# Reshaping a minibinder against a CBS domain-containing protein

The binder covered a largely helical surface of a CBS domain-containing protein, where nonpolar side chains lay among charged ones, and extended over the target's C-terminal tail. It was an 83-residue minibinder with five strands and a helix. All structures and outcomes described here were predicted by computation, and none was measured.

Target sequence: MHVRDIMITDVVSCSVAEPLQTAVGKMLDAGVGSVIVTREGNPTGIVTETDVLWEGYDTGRCFENISVEEAMSHPLVTIAPDRTVQSASRKMIDDGIKKLAVVDGLDLVGIITLTDLVSHEDDLLDQAHREEAQRLDWEL

Starting binder: EVEERVTVIFLNDDDDDESLLLVILRIKDGGRELIVLVFIFVDDDGKVLEVYVYDQHRRKLYKITDREVILSIVEFVRRVLRR

In silico complex, binder last:
């Protein structure tokens, strides 16, 4: 199972030049926990709910007065769409992040999240090697 | 009153010496549903490398380092797989 099989392709994005209020509005309207940030159309960063919380807490400023560029996490952490779901999970866990931008060459093609694993439980189970897991001799 | 559903998914990467056992735990208590992901990384020999827990409701990821807790998780998963 590959990243492209479970990724969200309708990616919500905003420009670095926009106020944080715009990014927050997009999160709320689309029901998403993050927005990909572009500079001149090129994916460059991400704004997460955690980023919004920290920025508001640290500055005490209204979201309209905070730029997306100030609040975003950068550089953007990415994965190729032909990578495995195991590789994506390892990368998210190692980097302490819950979302990866899926980039094919220079093109933003999707986003993959830890939550997407739950949404695709049945597909993952259909392709899983349950018999192989039963044969593992688990040790610590 | 408490209902639970456990799914164990084995994921590998041919280019990597480790595999992932993904455990999806759905717990219903009354009208509420809790979803927990357990990430169990294992090597080719079946040795547990690392264990992480993701609470989807709180959106928090926890690394499990206590050996006795890890052993309990592993034994729970083994019981599920034997079913």
């Amino acid at each position: 199972m590959h990243v492209r099989d479970i990724m969200i392709t309708d990616v919500v994005s905003c420009s670095v030049a926009e106020p944080l209020q715009t990014a927050v509005g997009k999160m709320l309207d689309a029901g998403v926990g993050s927005v990909i940030v572009t500079r001149e159309g090129n994916p460059t960063g991400i704004v997460t709910e955690t980023d919004v919380l920290w920025e508001g807490y640290d500055t005490g400023r209204c979201f309209e007065n905070i730029s997306v560029e100030e609040a975003m996490s950068h550089p953007l952490v990415t994965i190729a769409p032909d990578r495995t779901v195991q590789s994506a999970s390892r990368k998210m866990i190692d980097d302490g992040i819950k979302k990866l931008a899926v980039v094919d060459g220079l093109d933003l093609v999707g986003i993959i999240t830890l939550t997407d694993l739950v949404s695709h439980e049945d597909d993952l189970l259909d392709q899983a090697h349950r018999e192989e897991a039963q044969r593992l001799d688990w040790e610590l | 009153e408490v209902e639970e559903r456990v799914t164990v998914i084995f994921l590998n990467d041919d280019d990597d010496d480790e595999s992932l056992l993904l455990v999806i735990l759905r717990i219903k208590d009354g009208g509420r549903e809790l979803i927990v992901l357990v990430f169990i990384f294992v090597d080719d020999d079946g040795k547990v490398l690392e264990v992480y827990v993701y609470d989807q409701h709180r959106r928090k990821l926890y690394k499990i380092t206590d050996r006795e807790v890890i052993l309990s998780i592993v034994e729970f998963v083994r019981r599920v797989l034997r079913r």

The binder's sheet lay across the target helices bearing R90, I93, L114, V118 and E121, while its helix met the tail at W138 and L140. Each mutant was built on and compared with the reference, the best design up to that point, initially the starting binder.

## F41W and V53I

Variant F41W/V53I behaved in the prediction as a binder equivalent to the reference. On the third strand, F41 had rested against target R90 and I93, and the larger indole also reached Q86 and S89. Binder D13 and E18 lost their hydrogen bonds to the target, however, perhaps offsetting the extra coverage. Position 53 made no lasting contact with either side chain. Neither change was kept.

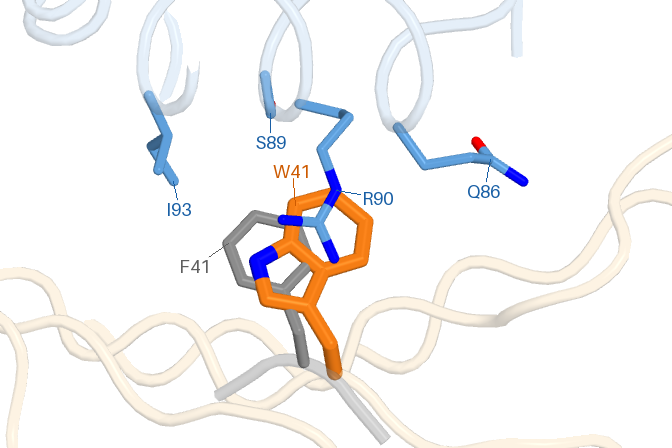
F41W beside target Q86, S89, R90 and I93, with the old side chain gray, the new one orange and target residues blue. In every panel, a dashed line is a polar contact in that particular model; the discussion ignores those that don't recur across predictions.

## F10Y, F41W and Y54F

Mutant F10Y/F41W/Y54F preserved predicted target binding. On the first strand, Y10 kept the phenylalanine's contacts with target H129, E132, A133 and L136 and gained a backbone hydrogen bond to H129. W41 again spread to Q86 and S89, and F54 added target T115 to K98 and L114. These conservative aromatic exchanges brought no net advantage, and the reference stayed.

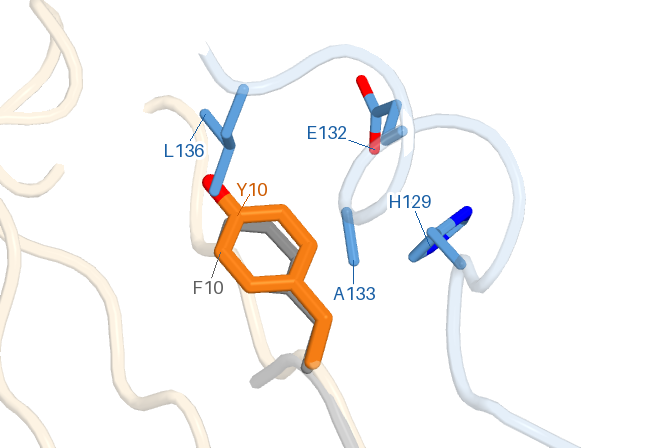
F10Y with target H129, E132, A133 and L136.

## K47R and I70A

With K47R and I70A, the binder was predicted to bind the target just as tightly. Loop residue K47 had touched target L140, whereas arginine only grazed E139. In the binder's helix, alanine still reached L140, suggesting that position 70 did not need isoleucine's bulk. The pair was not retained.

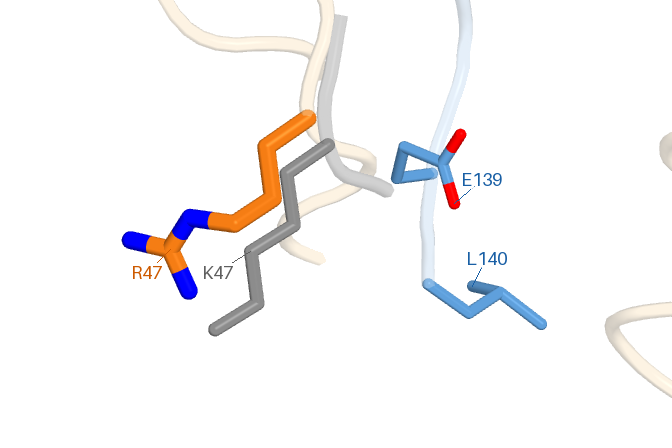
K47R near target E139 and L140.

## L11F and L71R

L11F with L71R seemed to diminish predicted affinity, and both were dropped. F11 extended the first strand's contact from target V85 to Q86 and L124, while binder D13 lost its hydrogen bond to S87. R71 still touched target L140, but brought a charge to a leucine–leucine contact. Either that mismatch or the bulkier ring could have been responsible.

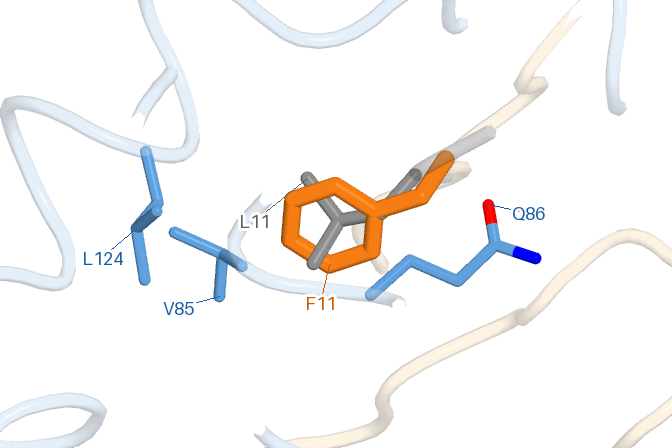
L11F with target V85, Q86 and L124.

## T7E, L37I and F41M

In the T7E/L37I/F41M variant, the modelled interaction was greatly weakened. T7, on the first strand, had hydrogen-bonded to target E121. Glutamate lost that bond and kept only the contact with L125, plausibly because the two carboxylates repelled each other. Nearby, binder R5 lost its salt bridges. I37 still met target V118, but M41 gave up the ring's contacts with R90 and I93. Two parts of the interface suffered together, and the mutant was discarded.

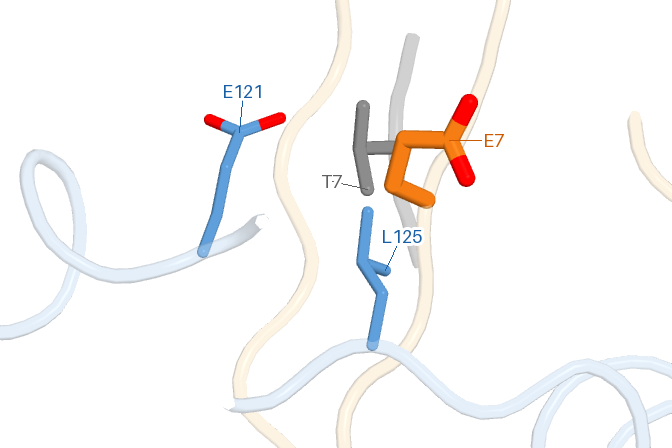
T7E beside target E121 and L125.

## N12P, F41W and R59D

Variant N12P/F41W/R59D behaved as an improved binder in the prediction and became the reference. N12, in the loop after the first strand, had only brushed the target. Proline lay against H129 and made a backbone hydrogen bond to Q86, possibly by restraining the loop. W41 covered target Q86, S89, R90 and I93 as before.

On the fifth strand, R59 had paired with target E49. Aspartate instead met K98, with a backbone hydrogen bond and a charge suited to a neighboring lysine. Since F41W had appeared twice without a net gain, the other changes or the combination probably mattered.

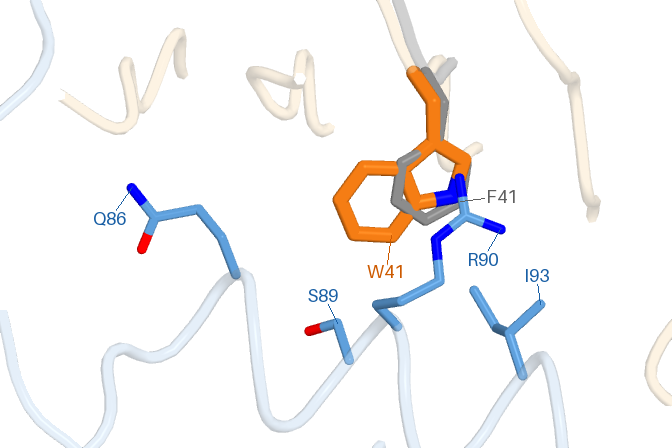
F41W against target Q86, S89, R90 and I93.

## R5N and Q56T

Mutant R5N/Q56T retained its predicted target binding. Asparagine abolished the first strand's salt bridges to target E121 and D122, while loop residue T56 touched T115 as glutamine had. The R5 ion pairs thus looked dispensable, perhaps because water competed well for those charges. The reference was unchanged.

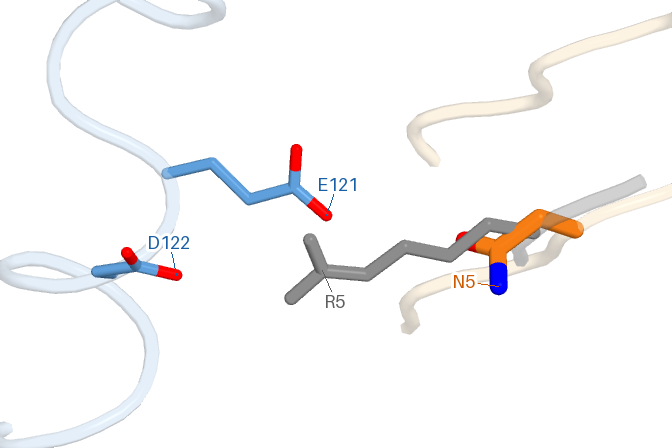
R5N near target E121 and D122.

## E18R and R26N

With E18R and R26N, the binder appeared in the model to bind less tightly. Loop residue E18 had formed a salt bridge with target R90, and arginine put a like charge there. On the second strand, R26 had paired with target E121 and hydrogen-bonded to the V118 backbone, whereas the shorter asparagine reached neither. Both changes removed charge complementarity, so the cost could not be assigned to one. Neither was kept.

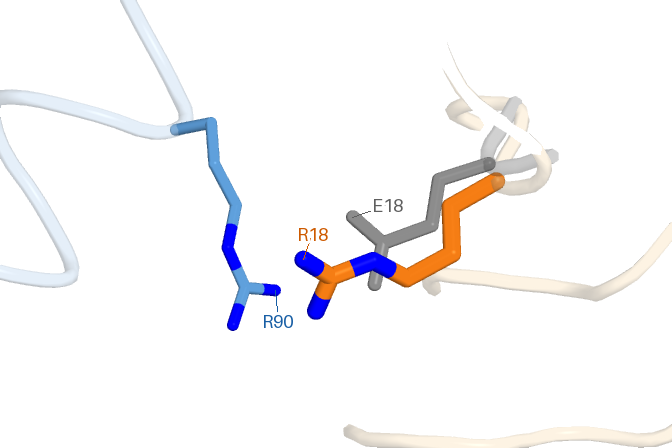
E18R beside target R90.

## K47Y and I70K

K47Y with I70K seemed to lower predicted affinity and was set aside. Y47 settled against target L140, which lysine had by then only skimmed, but K70 lost the isoleucine's contact with that residue. Binder G46 also lost its backbone hydrogen bond to E139. Given that alanine had been tolerated at 70, a charge beside the tail's leucine was a likelier problem than the loss of isoleucine itself.

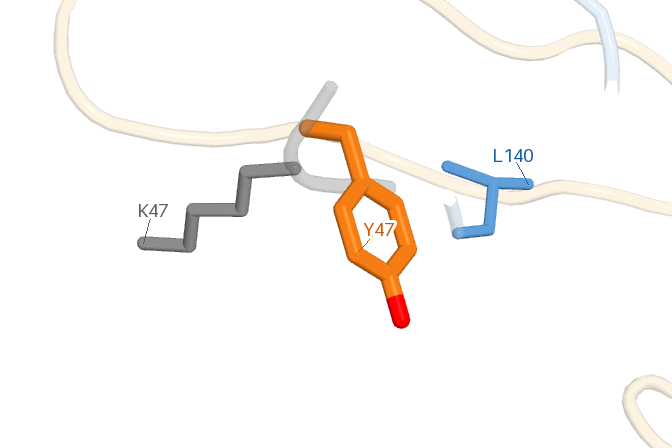
K47Y near target L140, with the old binder superimposed on the new pose.

## L61A and I70Y

In the L61A/I70Y variant, the computed interaction was weakened. Shortening L61 on the fifth strand removed its hydrophobic contact with target I93, and Y70 failed to hold L140, perhaps being too bulky. The binder shifted on the target, and its F10 lost touch with H129, so the effects extended beyond the changed sites. The reference stayed.

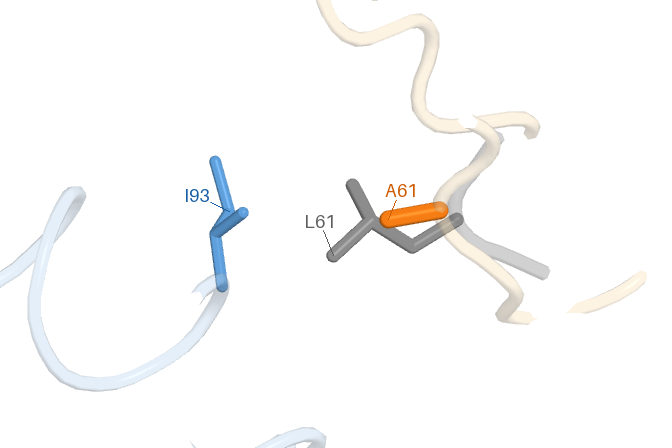
L61A with target I93.

## L37F and E50I

Variant L37F/E50I behaved as a severely compromised binder in the prediction and was rejected. F37, on the third strand, touched target L117 and V118 just as leucine had. On the fourth strand, isoleucine removed E50's unfavorable proximity to target D94, but also its salt bridge to R90. Binder W41 lost contact with I93 as well. The missing ion pair, or a ring that kept the sheet from seating closely, might explain the drop.

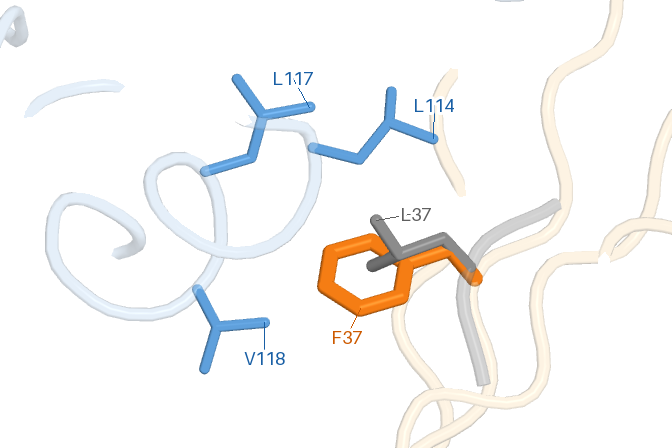
L37F with target L114, L117 and V118.

## I70M, L81I and R83V

Mutant I70M/L81I/R83V left predicted target binding about the same. Flexible, nonpolar M70 maintained the contact with target L140. At the end of the helix, I81 kept A133 and the backbone hydrogen bond to Q134, but traded target R130 for W138. Terminal V83 lost the arginine's backbone hydrogen bond to R130. This end of the binder seemed accommodating, though none of the changes was adopted.

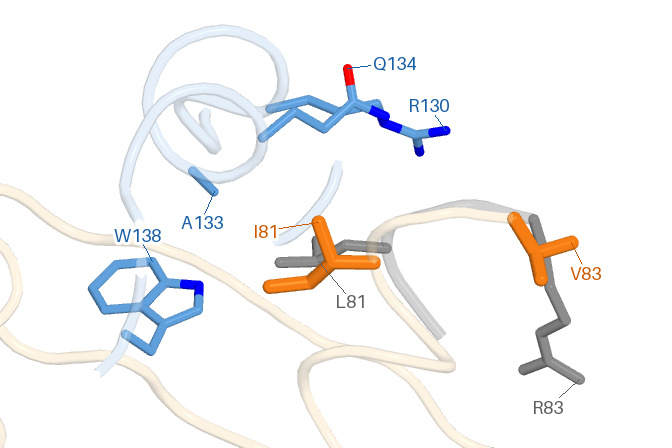
L81I and R83V with target R130, A133, Q134 and W138.

## F10I and Y54L

With F10I and Y54L, the binder was expected to bind less tightly, and both were dropped. Isoleucine made only glancing contacts where F10 had lain against target H129, E132, A133 and L136, and the backbone hydrogen bond to H129 disappeared. Binder L11 and P12 also let go of Q86. Because L54 still met target L114, the loss of the broad ring at 10 was the more likely cause.

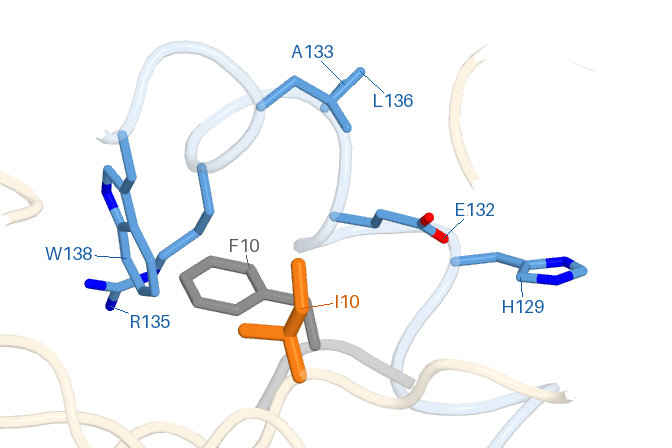
F10I with target H129, E132, A133, R135, L136 and W138.

## L20M, L37F and R67H

L20M, L37F and R67H together seemed to reduce predicted affinity. On the second strand, M20 added target S89 to its Q86 contact, while F37 kept V118 but lost L117. In the helix, H67 still touched target L140, although neighboring binder I70 no longer did. Phenylalanine at 37 had now appeared in two poorer mutants, making it suspect without isolating it. The reference stayed.

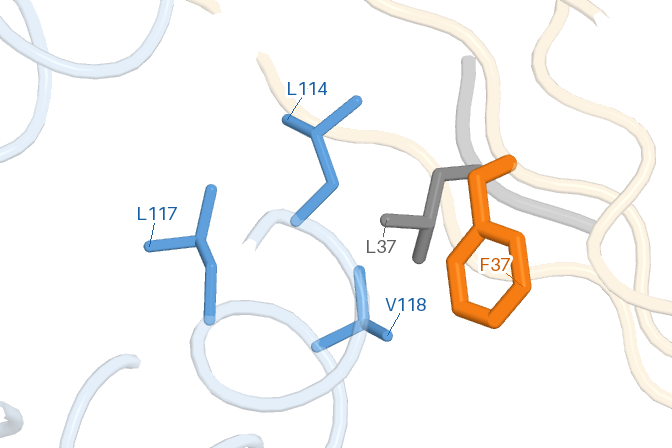
L37F beside target L114, L117 and V118.

## R5H and V80L

In the R5H/V80L variant, the modelled interaction was preserved. H5 gave up the salt bridges and scarcely reached target E121, again suggesting that arginine was optional there. In the helix, L80 retained the backbone hydrogen bond to target R130, which required no particular side chain. Neither change was carried forward.

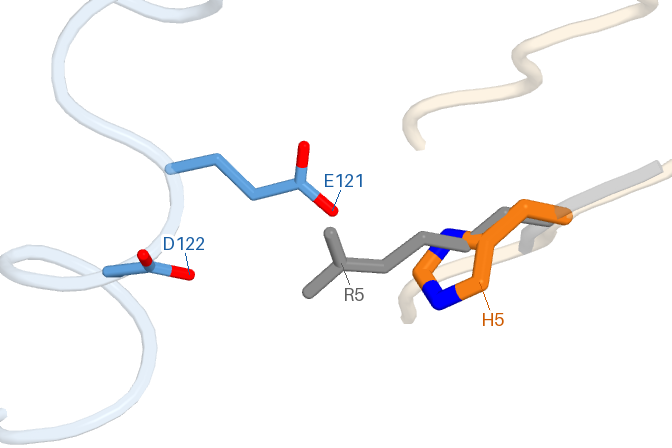
R5H near target E121 and D122.

## F10Y and V74L

Variant F10Y/V74L behaved as a better binder in the prediction and became the reference. Y10 kept the backbone hydrogen bond to target H129, and its side chain exchanged contact with H129 for W138. In the helix, V74 had touched only target W138, whereas the longer leucine also reached E139 and L140. The two changes appeared to enclose the tail more fully. F10Y had earlier been part of a neutral mutant, which pointed toward V74L or the pairing, though neither was tested alone.

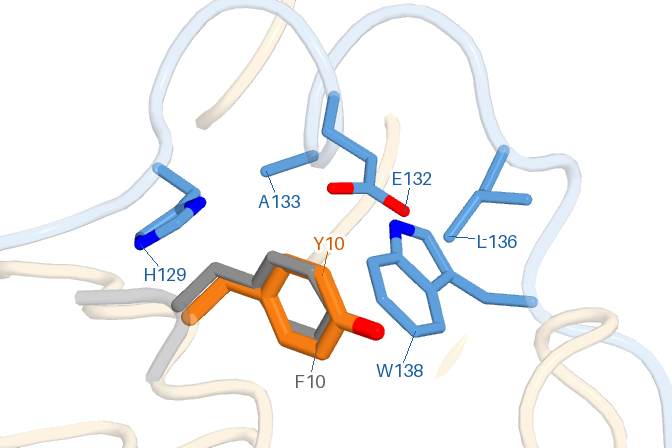
F10Y with target H129, E132, A133, L136 and W138.

## V42L and R67L

Mutant V42L/R67L showed diminished predicted binding and was discarded. V42, on the third strand, had sat against target W138, but leucine made only marginal contact with it and L136. L67 kept the contact with target L140. Binder Y10 lost W138, and V48 and L74 lost side-chain contact with E139. Although other contacts formed, the longer side chain at 42 may have unsettled the tail.

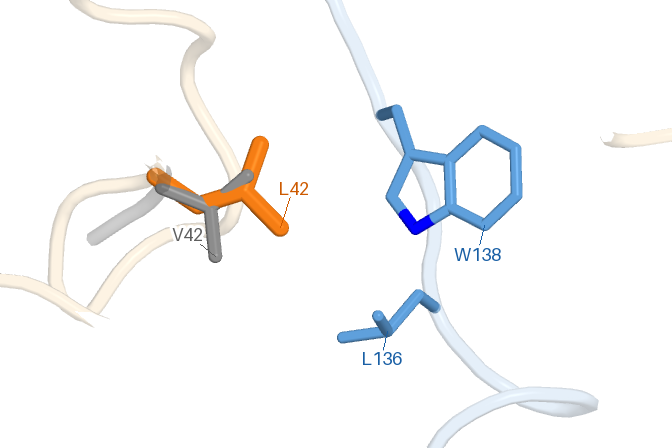
V42L near target L136 and W138.

## The resulting design

The best design carried F10Y, N12P, F41W, R59D and V74L. It was predicted to bind far better than the starting binder, with a confidently modelled interface.

Final binder: EVEERVTVIYLPDDDDDESLLLVILRIKDGGRELIVLVFIWVDDDGKVLEVYVYDQHRDKLYKITDREVILSILEFVRRVLRR

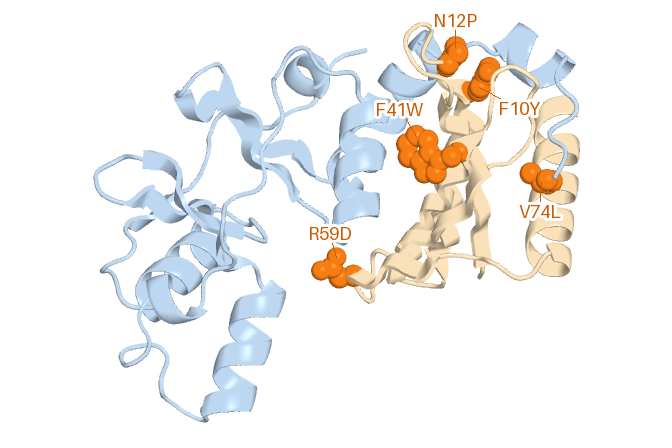
The final complex, with the target pale blue, the binder pale orange and side chains that differ from the start as orange spheres.

## What the predictions favored

On the target's helices, the predictions favored a hydrophobic sheet face: binder L37 against L117 and V118, with F39, W41 and L61 around I93. Complementary polar groups bordered it, with binder E18 and E50 at target R90, T7 and R26 at E121, and D59 near K98. Proline suited loop position 12.

Around the target's tail, they favored an aromatic ring at binder position 10, a compact valine at 42, and nonpolar helix residues at 70, 71 and 74, with leucine at 74 spanning W138 to L140. Binder positions 5, 56, 80, 81 and 83 tolerated the substitutions tried.

The features to avoid, all inferred from combined changes, were like charges facing target E121 or R90, loss of the salt bridges to R90, and new charges at binder 70 or 71. Extra bulk at binder 37 or 42, an aromatic ring at 70, and trimming the side chains at 10, 41 or 61 likewise accompanied weaker predicted binding.